Designing a minibinder against a Nioella DUF4166 protein

A leucine sits on a loop of the DUF4166 domain-containing protein from Nioella, with arginines on neighbouring strands and a helical tryptophan nearby. This site is the target for a 75-residue helical minibinder. All structures and binding effects here are computed, not measured.

Target sequence: MDPVARVAATTGLVLPPAIEALHTVDGETRFQGRCAVTRGPSWLARMALWLGGFPQAAPDLPVTLLIQPGPDGGCTWRRDFGGHVTQSRLSVSDDGRAVMERFGPVRLRMSLWMQDGRLHYGIDRMHVLGLPMPRWLTPLSETSECQTEAGDFGFDVSASLPLIGLLIRYRGRLRPD

Starting binder: SYFGLKLYAYITIRMAPPEFAEEAQELEDLIEELEDLEEEGDLGEAAEEVAQQIGEVSQQLLQKVMQNAAARAQQ

Modelled complex:
């Protein structure tokens, strides 16, 4: 079980089969699919996303996801967006109720909940280069995962800031390789 | 604390072309180690040693990046 599945269990969430399957794999596992990446227009957003290692905007990219188990029940997610590779490290918070994610200079604490059959992620706190960010610099997340009608894993990841607007949105589907 | 050092390191990582991915990953791992020590409140000799390694690896990576760019410009 990865950190998402462990937090879901601790907090009493029931995951749809496609979501549960992706988050309960044993050992190194690969998924493949397609996604669209949209970026907001702000110059400041583009600079921040570059420093954090996010992919460029594109309407239709092949995506692969490699999930590698890590120490203490954590895992590493390596995403390849049409040749642009990103990596994040996931873990469970000390109280077991949140997912911690680390990528580039960013660390996130995220809460999970189910709504309308979708698993949602909300950003509770963000640190950049070790500094806690105030609420007005912490992105609002409209990130969710679902099971598609075809039974695949679907994702819709977006983040925005109140004064800047949309930072990034990427949407797609994954199937086991 | 070590904010400026970490910023310098991440800029260097983002400038690095894919052939230096191993060096970039080493630098990211060092930064994570430093931040773990900071979170635990262990800001003594161990944190300073990791910070020194970050500075050294950053400078070495930046030199490789600049040498690579110069070599390509002469072709």
């Amino acid at each position: 079980m990865d950190p998402v599945a462990r937090v879901a269990a601790t907090t009493g969430l029931v995951l749809p089969p496609a979501i549960e399957a992706l988050h309960t794999v044993d050992g190194e596992t690969r998924f493949q699919g397609r996604c669209a990446v949209t970026r907001g227009p702000s110059w400041l957003a583009r600079m921040a996303l570059w420093l954090g290692g996010f992919p460029q905007a594109a309407p239709d990219l092949p995506v692969t996801l490699l999930i590698q188990p890590g120490p203490d029940g954590g895992c590493t997610w390596r995403r390849d967006f049409g040749g642009h590779v990103t990596q994040s490290r996931l873990s469970v918070s000390d109280d077991g109720r949140a997912v911690m994610e680390r990528f580039g200079p960013v660390r996130l604490r995220m809460s999970l909940w189910m709504q309308d059959g979708r698993l949602h992620y909300g950003i509770d706190r963000m640190h950049v280069l070790g500094l806690p960010m105030p609420r007005w610099l912490t992105p609002l997340s409209e990130t969710s995962e679902c099971q598609t009608e075809a039974g695949d894993f679907g994702f819709d990841v977006s983040a925005s800031l109140p004064l800047i607007g949309l930072l990034i949105r990427y949407r797609g589907r994954l199937r086991p390789d | 604390s070590y904010f400026g050092l970490k910023l310098y390191a991440y800029i260097t990582i983002r400038m690095a072309p894919p052939e230096f991915a191993e060096e970039a990953q080493e630098l990211e791992d060092l930064i994570e180690e430093l931040e773990d020590l900071e979170e635990e409140g262990d800001l003594g000799e161990a944190a300073e040693e990791v910070a020194q390694q970050i500075g050294e690896v950053s400078q070495q990576l930046l030199q490789k990046v600049m040498q690579n760019a110069a070599a390509r410009a002469q072709q």

The binder's first helix lays Phe3, Lys6, Leu7 and Tyr10 against that leucine, the target's Leu129, while binder Arg14 reaches target Trp50 and Leu51. On the second helix, Glu32, Glu35 and Glu39 pair with the target's Arg89, Arg102 and Arg107, respectively. Each variant is made from the current lead, initially this design, and substitutions always refer to the binder.

Under Lys6→Glu + Ile11→Val + Glu35→Pro, predicted binding is strongly disfavoured. No reliable binding mode emerges. Lys6 had hydrogen-bonded to the backbone of target Leu129, which glutamate's side chain is unlikely to reproduce, and proline may distort the second helix. Ile11 only grazed the target.

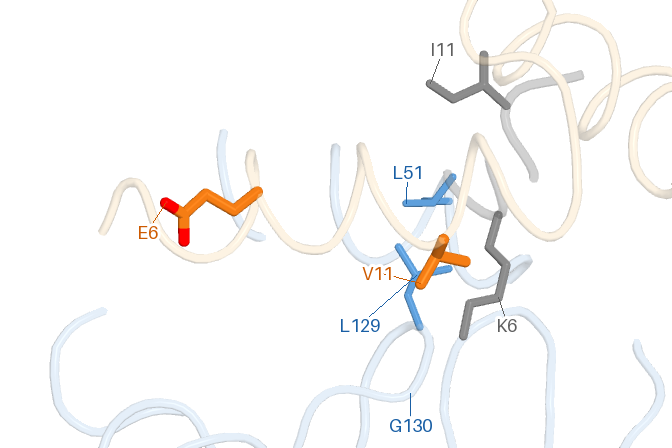
Lys6→Glu and Ile11→Val overlaid on the earlier pose near target Leu51, Leu129 and Gly130, with old side chains gray, new ones orange and target residues blue. Only one of the repeated predictions is pictured each time, with dashes for its possible hydrogen bonds; a bond that most other predictions lack is treated as absent in the text.

The binder with Phe3→Tyr + Ile31→Leu is expected to bind far less avidly than the current lead. Its placement becomes uncertain. Phe3 rested on target Leu129 and Leu131, where a hydroxyl may be unwelcome, though a contribution from Ile31, which had no steady contact, cannot be excluded.

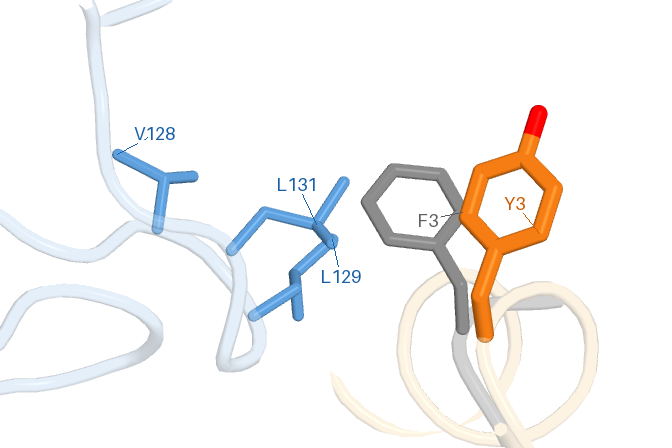
Phe3→Tyr overlaid on the earlier pose beside target Val128, Leu129 and Leu131.

With Leu7→Tyr + Asp29→Gln + Glu32→Trp, the binder is predicted to bind much less strongly. It finds no dependable position. Tyrosine may crowd target Leu129, and tryptophan cannot keep Glu32's salt bridge to target Arg89. Asp29 made no lasting contact.

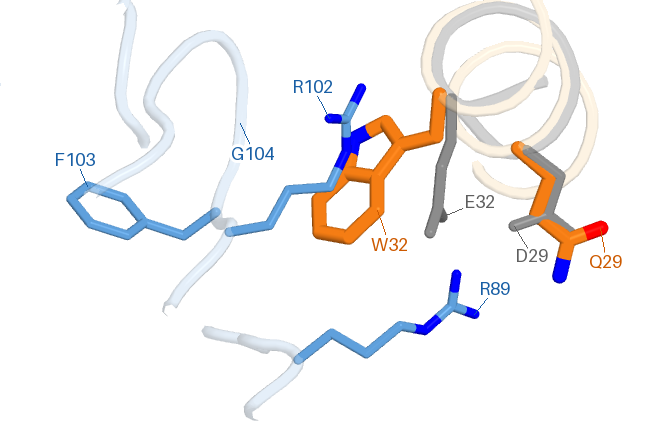
Glu32→Trp and Asp29→Gln overlaid on the earlier pose near target Arg89, Arg102, Phe103 and Gly104.

Under Glu35→Val, the modelled interaction is favoured. Glutamate formed a salt bridge with target Arg102 and a hydrogen bond to the Gly130 backbone; valine instead nestles against Arg107 and Leu129. Binder Asp36 gains a salt bridge to Arg107, and Glu32 shifts from Arg89 towards Arg102 and Arg107. Binder Tyr10 loses its hydrogen bond to target Gly104 but touches Leu51. A compact nonpolar group seems to suit this spot, with neighbouring acids handling the charge. This becomes the current lead.

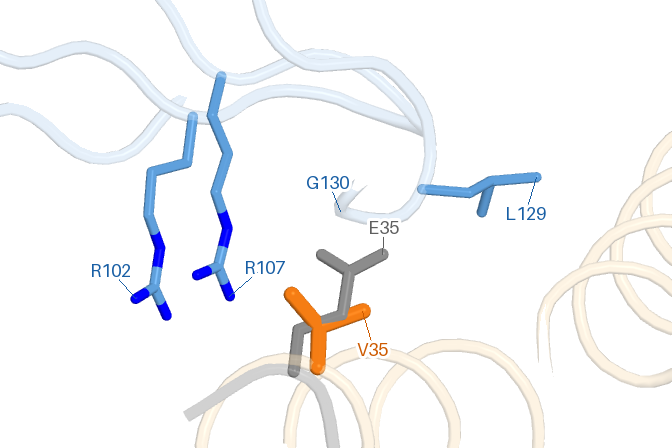
Glu35→Val with target Arg102, Arg107, Leu129 and Gly130.

The Phe3→Tyr + Glu32→Arg + Glu39→Tyr binder should, by prediction, bind far less avidly. No clear arrangement is found. Besides adding a hydroxyl near the target's leucines, it removes acids that paired with target Arg102 and Arg107 and probably introduces repulsion.

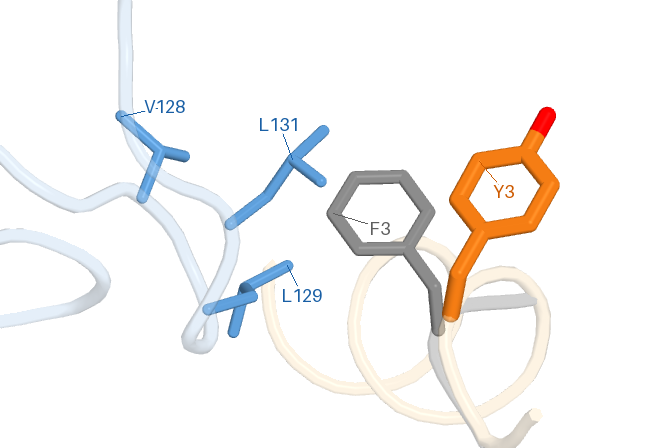
Phe3→Tyr overlaid on the earlier pose next to target Val128, Leu129 and Leu131.

Given Phe3→Trp + Gln60→Glu, the binder is predicted to bind more strongly. Tryptophan keeps phenylalanine's contacts with target Leu129 and Leu131 and adds a hydrogen bond to the Val128 backbone, presumably through its ring NH. Position 60, on the third helix, stays off the interface. Tryptophan is the likelier cause, though it is not tested alone. Both substitutions carry forward.

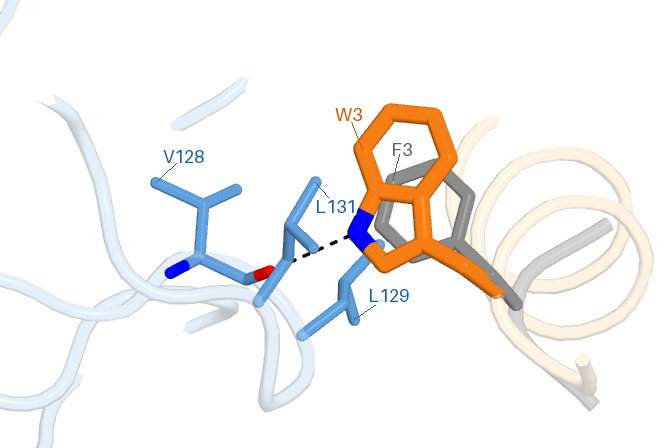
Phe3→Trp with target Val128, Leu129 and Leu131.

Under Lys6→Arg, computed binding is strongly disfavoured. Arginine still touches target Leu129 but loses lysine's backbone hydrogen bond. Binder Trp3 also loses its bond to Val128, and Glu32 and Val35 let go of Arg107. New contacts, including hydrogen bonds from binder Tyr10 to target Gly104 and binder Arg14 to target Leu51, apparently do not compensate. Positive charge alone seems insufficient at position 6.

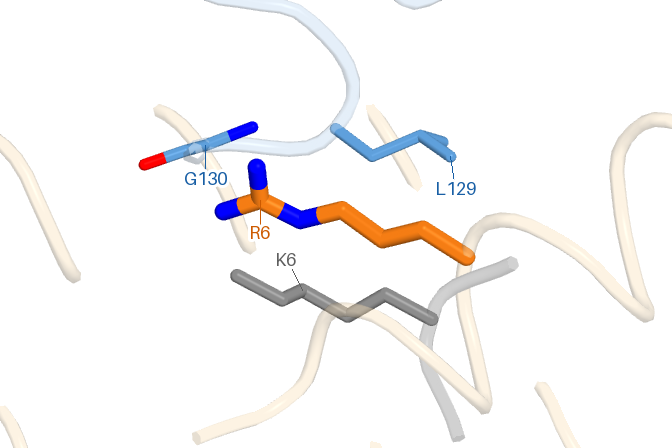
Lys6→Arg with target Leu129 and Gly130.

The binder with Glu32→Arg is expected to bind far less avidly than the current lead. Its docking is unresolved. Glu32 paired with target Arg102 and Arg107, so the reversal probably turns attraction into repulsion.

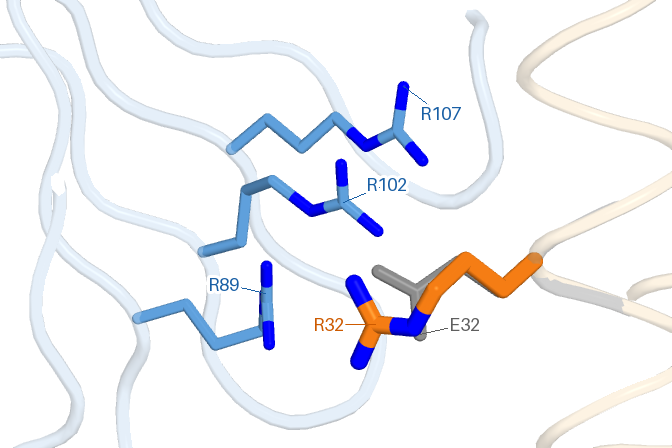
Glu32→Arg overlaid on the earlier pose near target Arg89, Arg102 and Arg107.

With Trp3→Tyr + Arg14→Met, predicted binding is much weaker. Tyrosine still covers target Leu129 and Leu131 but lacks the hydrogen bond to Val128. Methionine keeps contact with target Leu51 while losing arginine's packing and backbone hydrogen bond at Trp50. Either loss could matter.

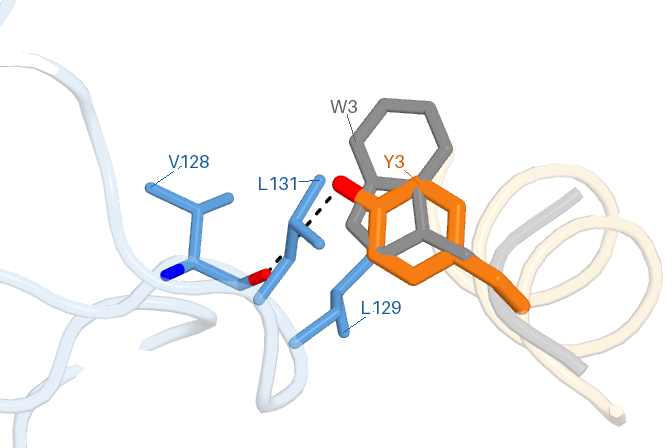
Trp3→Tyr with target Val128, Leu129 and Leu131.

Under Lys6→Trp, the modelled interaction is heavily disfavoured. The binder has no settled position. A rigid ring probably cannot copy the way lysine lies along target Leu129 and bonds to its backbone.

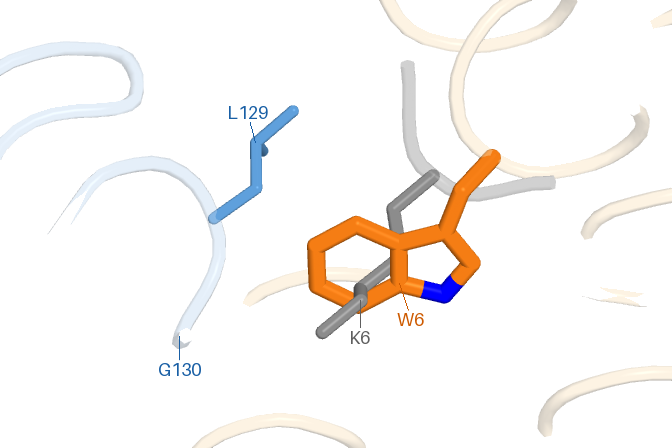
Lys6→Trp overlaid on the earlier pose beside target Leu129 and Gly130.

The Lys6→Met + Val35→Phe + Asp36→Asn binder is predicted to bind far less avidly. No trustworthy complex forms. Methionine lacks lysine's hydrogen-bonding tip, phenylalanine may overfill valine's place by target Arg107 and Leu129, and asparagine removes the charge that paired with Arg102 and Arg107. Their shares cannot be separated.

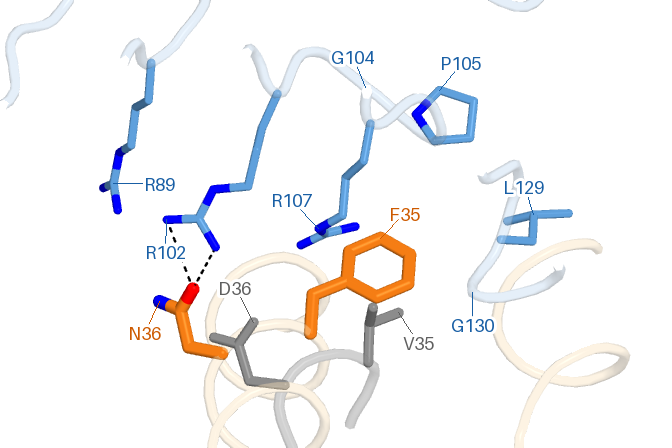
Val35→Phe and Asp36→Asn with target residues including Arg102, Arg107 and Leu129.

Given Glu39→Ser, the binder is expected to bind much less strongly. Its placement is again doubtful. Serine is short and neutral, so the loss of glutamate's salt bridge to target Arg107 is the likely explanation.

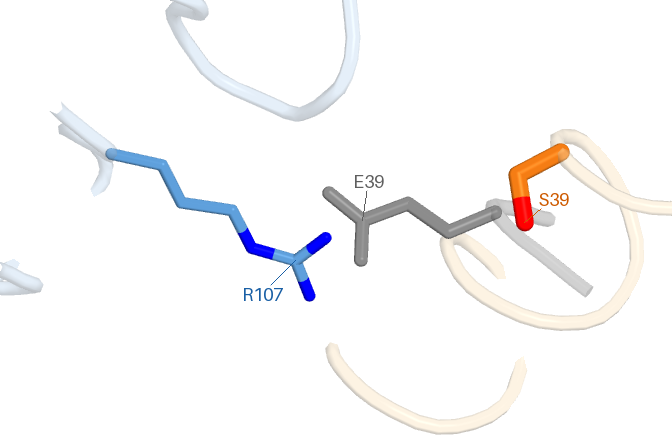
Glu39→Ser with target Arg107.

Under Tyr10→Thr + Ile31→Gln + Glu39→Asn, predicted binding is strongly disfavoured. No convincing fit appears. Tyr10 spanned target Leu51, Gly104, Pro105 and Leu129, a surface probably too broad for threonine. Asparagine gives up the charge facing Arg107, while Ile31 only brushed Leu129.

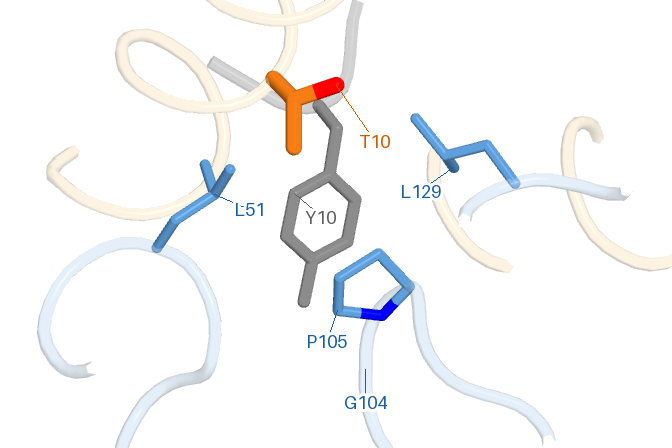
Tyr10→Thr overlaid on the earlier pose among target Leu51, Gly104, Pro105 and Leu129.

The binder with Lys6→Gln should, by prediction, bind far less avidly. Its orientation is uncertain. Glutamine can donate hydrogen bonds but is shorter and uncharged, suggesting that the contact with target Leu129 depends on lysine's particular reach and amino group.

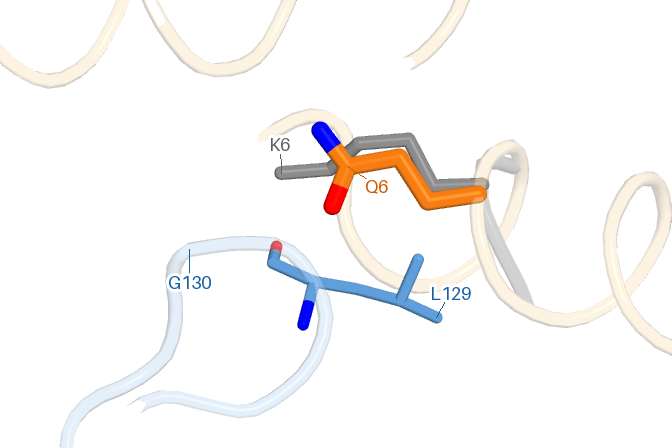
Lys6→Gln overlaid on the earlier pose beside target Leu129 and Gly130.

With Trp3→Phe + Val35→Glu + Gly55→Phe, computed binding is much weaker. Phenylalanine at position 3 loses the hydrogen bond to target Val128. Glutamate trades valine's packing for salt bridges with Arg102 and Arg107, while binder Glu32 leaves Arg107 and picks up Arg89. Binder Tyr10 and Arg14 gain backbone hydrogen bonds, and position 55 stays clear of the target. The result fits the earlier gains from tryptophan and valine, without isolating either.

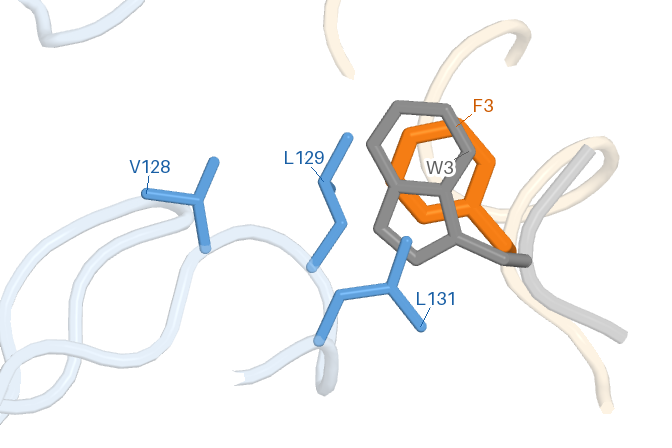
Trp3→Phe with target Val128, Leu129 and Leu131.

Under Leu7→Val + Glu28→Met + Glu39→Lys, the modelled interaction is heavily disfavoured. The complex is poorly defined. Valine may fall short of target Leu129, and lysine puts positive charge where glutamate paired with Arg107. Glu28 only skimmed target Gly104.

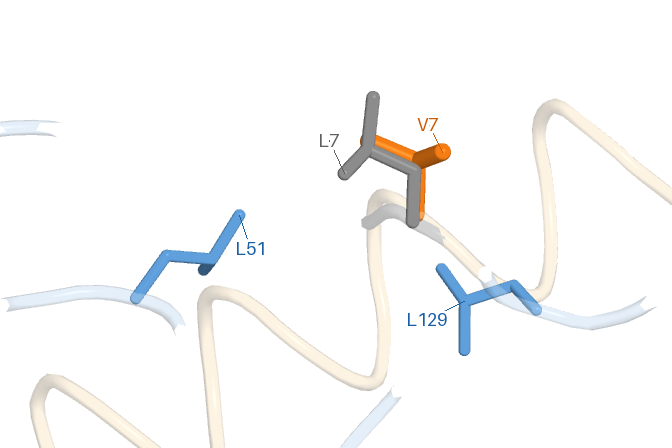
Leu7→Val overlaid on the earlier pose near target Leu51 and Leu129.

The binder with Gly4→Pro + Glu32→Asp + Leu62→Phe is expected to bind more avidly than the current lead. Aspartate keeps the salt bridges to target Arg102 and Arg107 and adds a hydrogen bond from its own backbone to Arg107, perhaps because the shorter acid lets the helix sit closer. Positions 4 and 62 have no steady target contact before or after, but could affect the fold, so the credit remains shared. All three are kept.

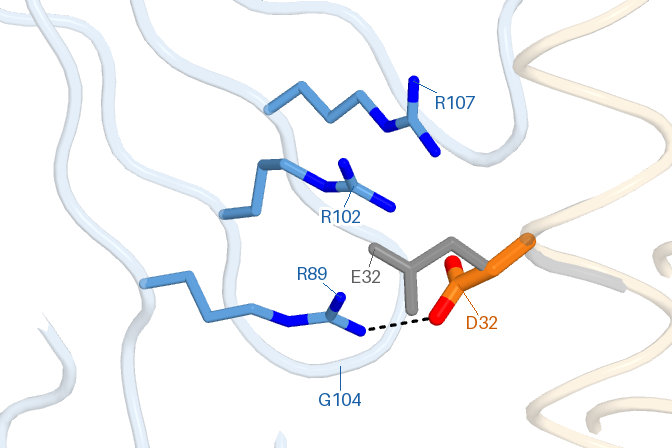
Glu32→Asp with target Arg89, Arg102, Gly104 and Arg107.

That variant is the best overall, with a confidently modelled interface and far better predicted binding than the start. It carries Phe3→Trp + Gly4→Pro + Glu32→Asp + Glu35→Val + Gln60→Glu + Leu62→Phe.

Final binder: SYWPLKLYAYITIRMAPPEFAEEAQELEDLIDELVDLEEEGDLGEAAEEVAQQIGEVSQELFQKVMQNAAARAQQ

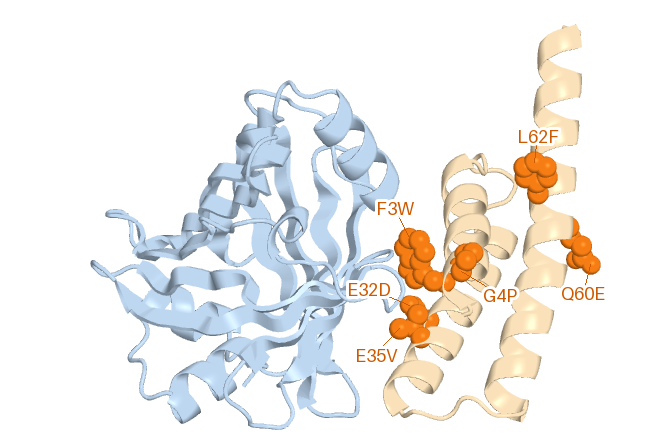
The final complex, with the target pale blue, the binder pale orange and side chains that differ from the start as orange spheres.

The predictions favour a binder that surrounds target Leu129 with nonpolar surface while hydrogen-bonding to the adjacent backbone. On the first helix, that means tryptophan at position 3, lysine at 6, leucine at 7 and tyrosine at 10, with Arg14 and Met15 against target Trp50. On the second, they favour compact valine at 35 and acids at 32, 36 and 39, facing target Arg102 and Arg107.

The clearest things to avoid, each predicted to be very costly alone, are replacing Lys6 (even with arginine), putting positive charge at 32 and swapping the acid at 39 for serine. Tyrosine at 3, proline or a bulky ring at 35, and changes at 7, 10, 14 or 36 also look unfavourable, though that evidence comes only from combined substitutions.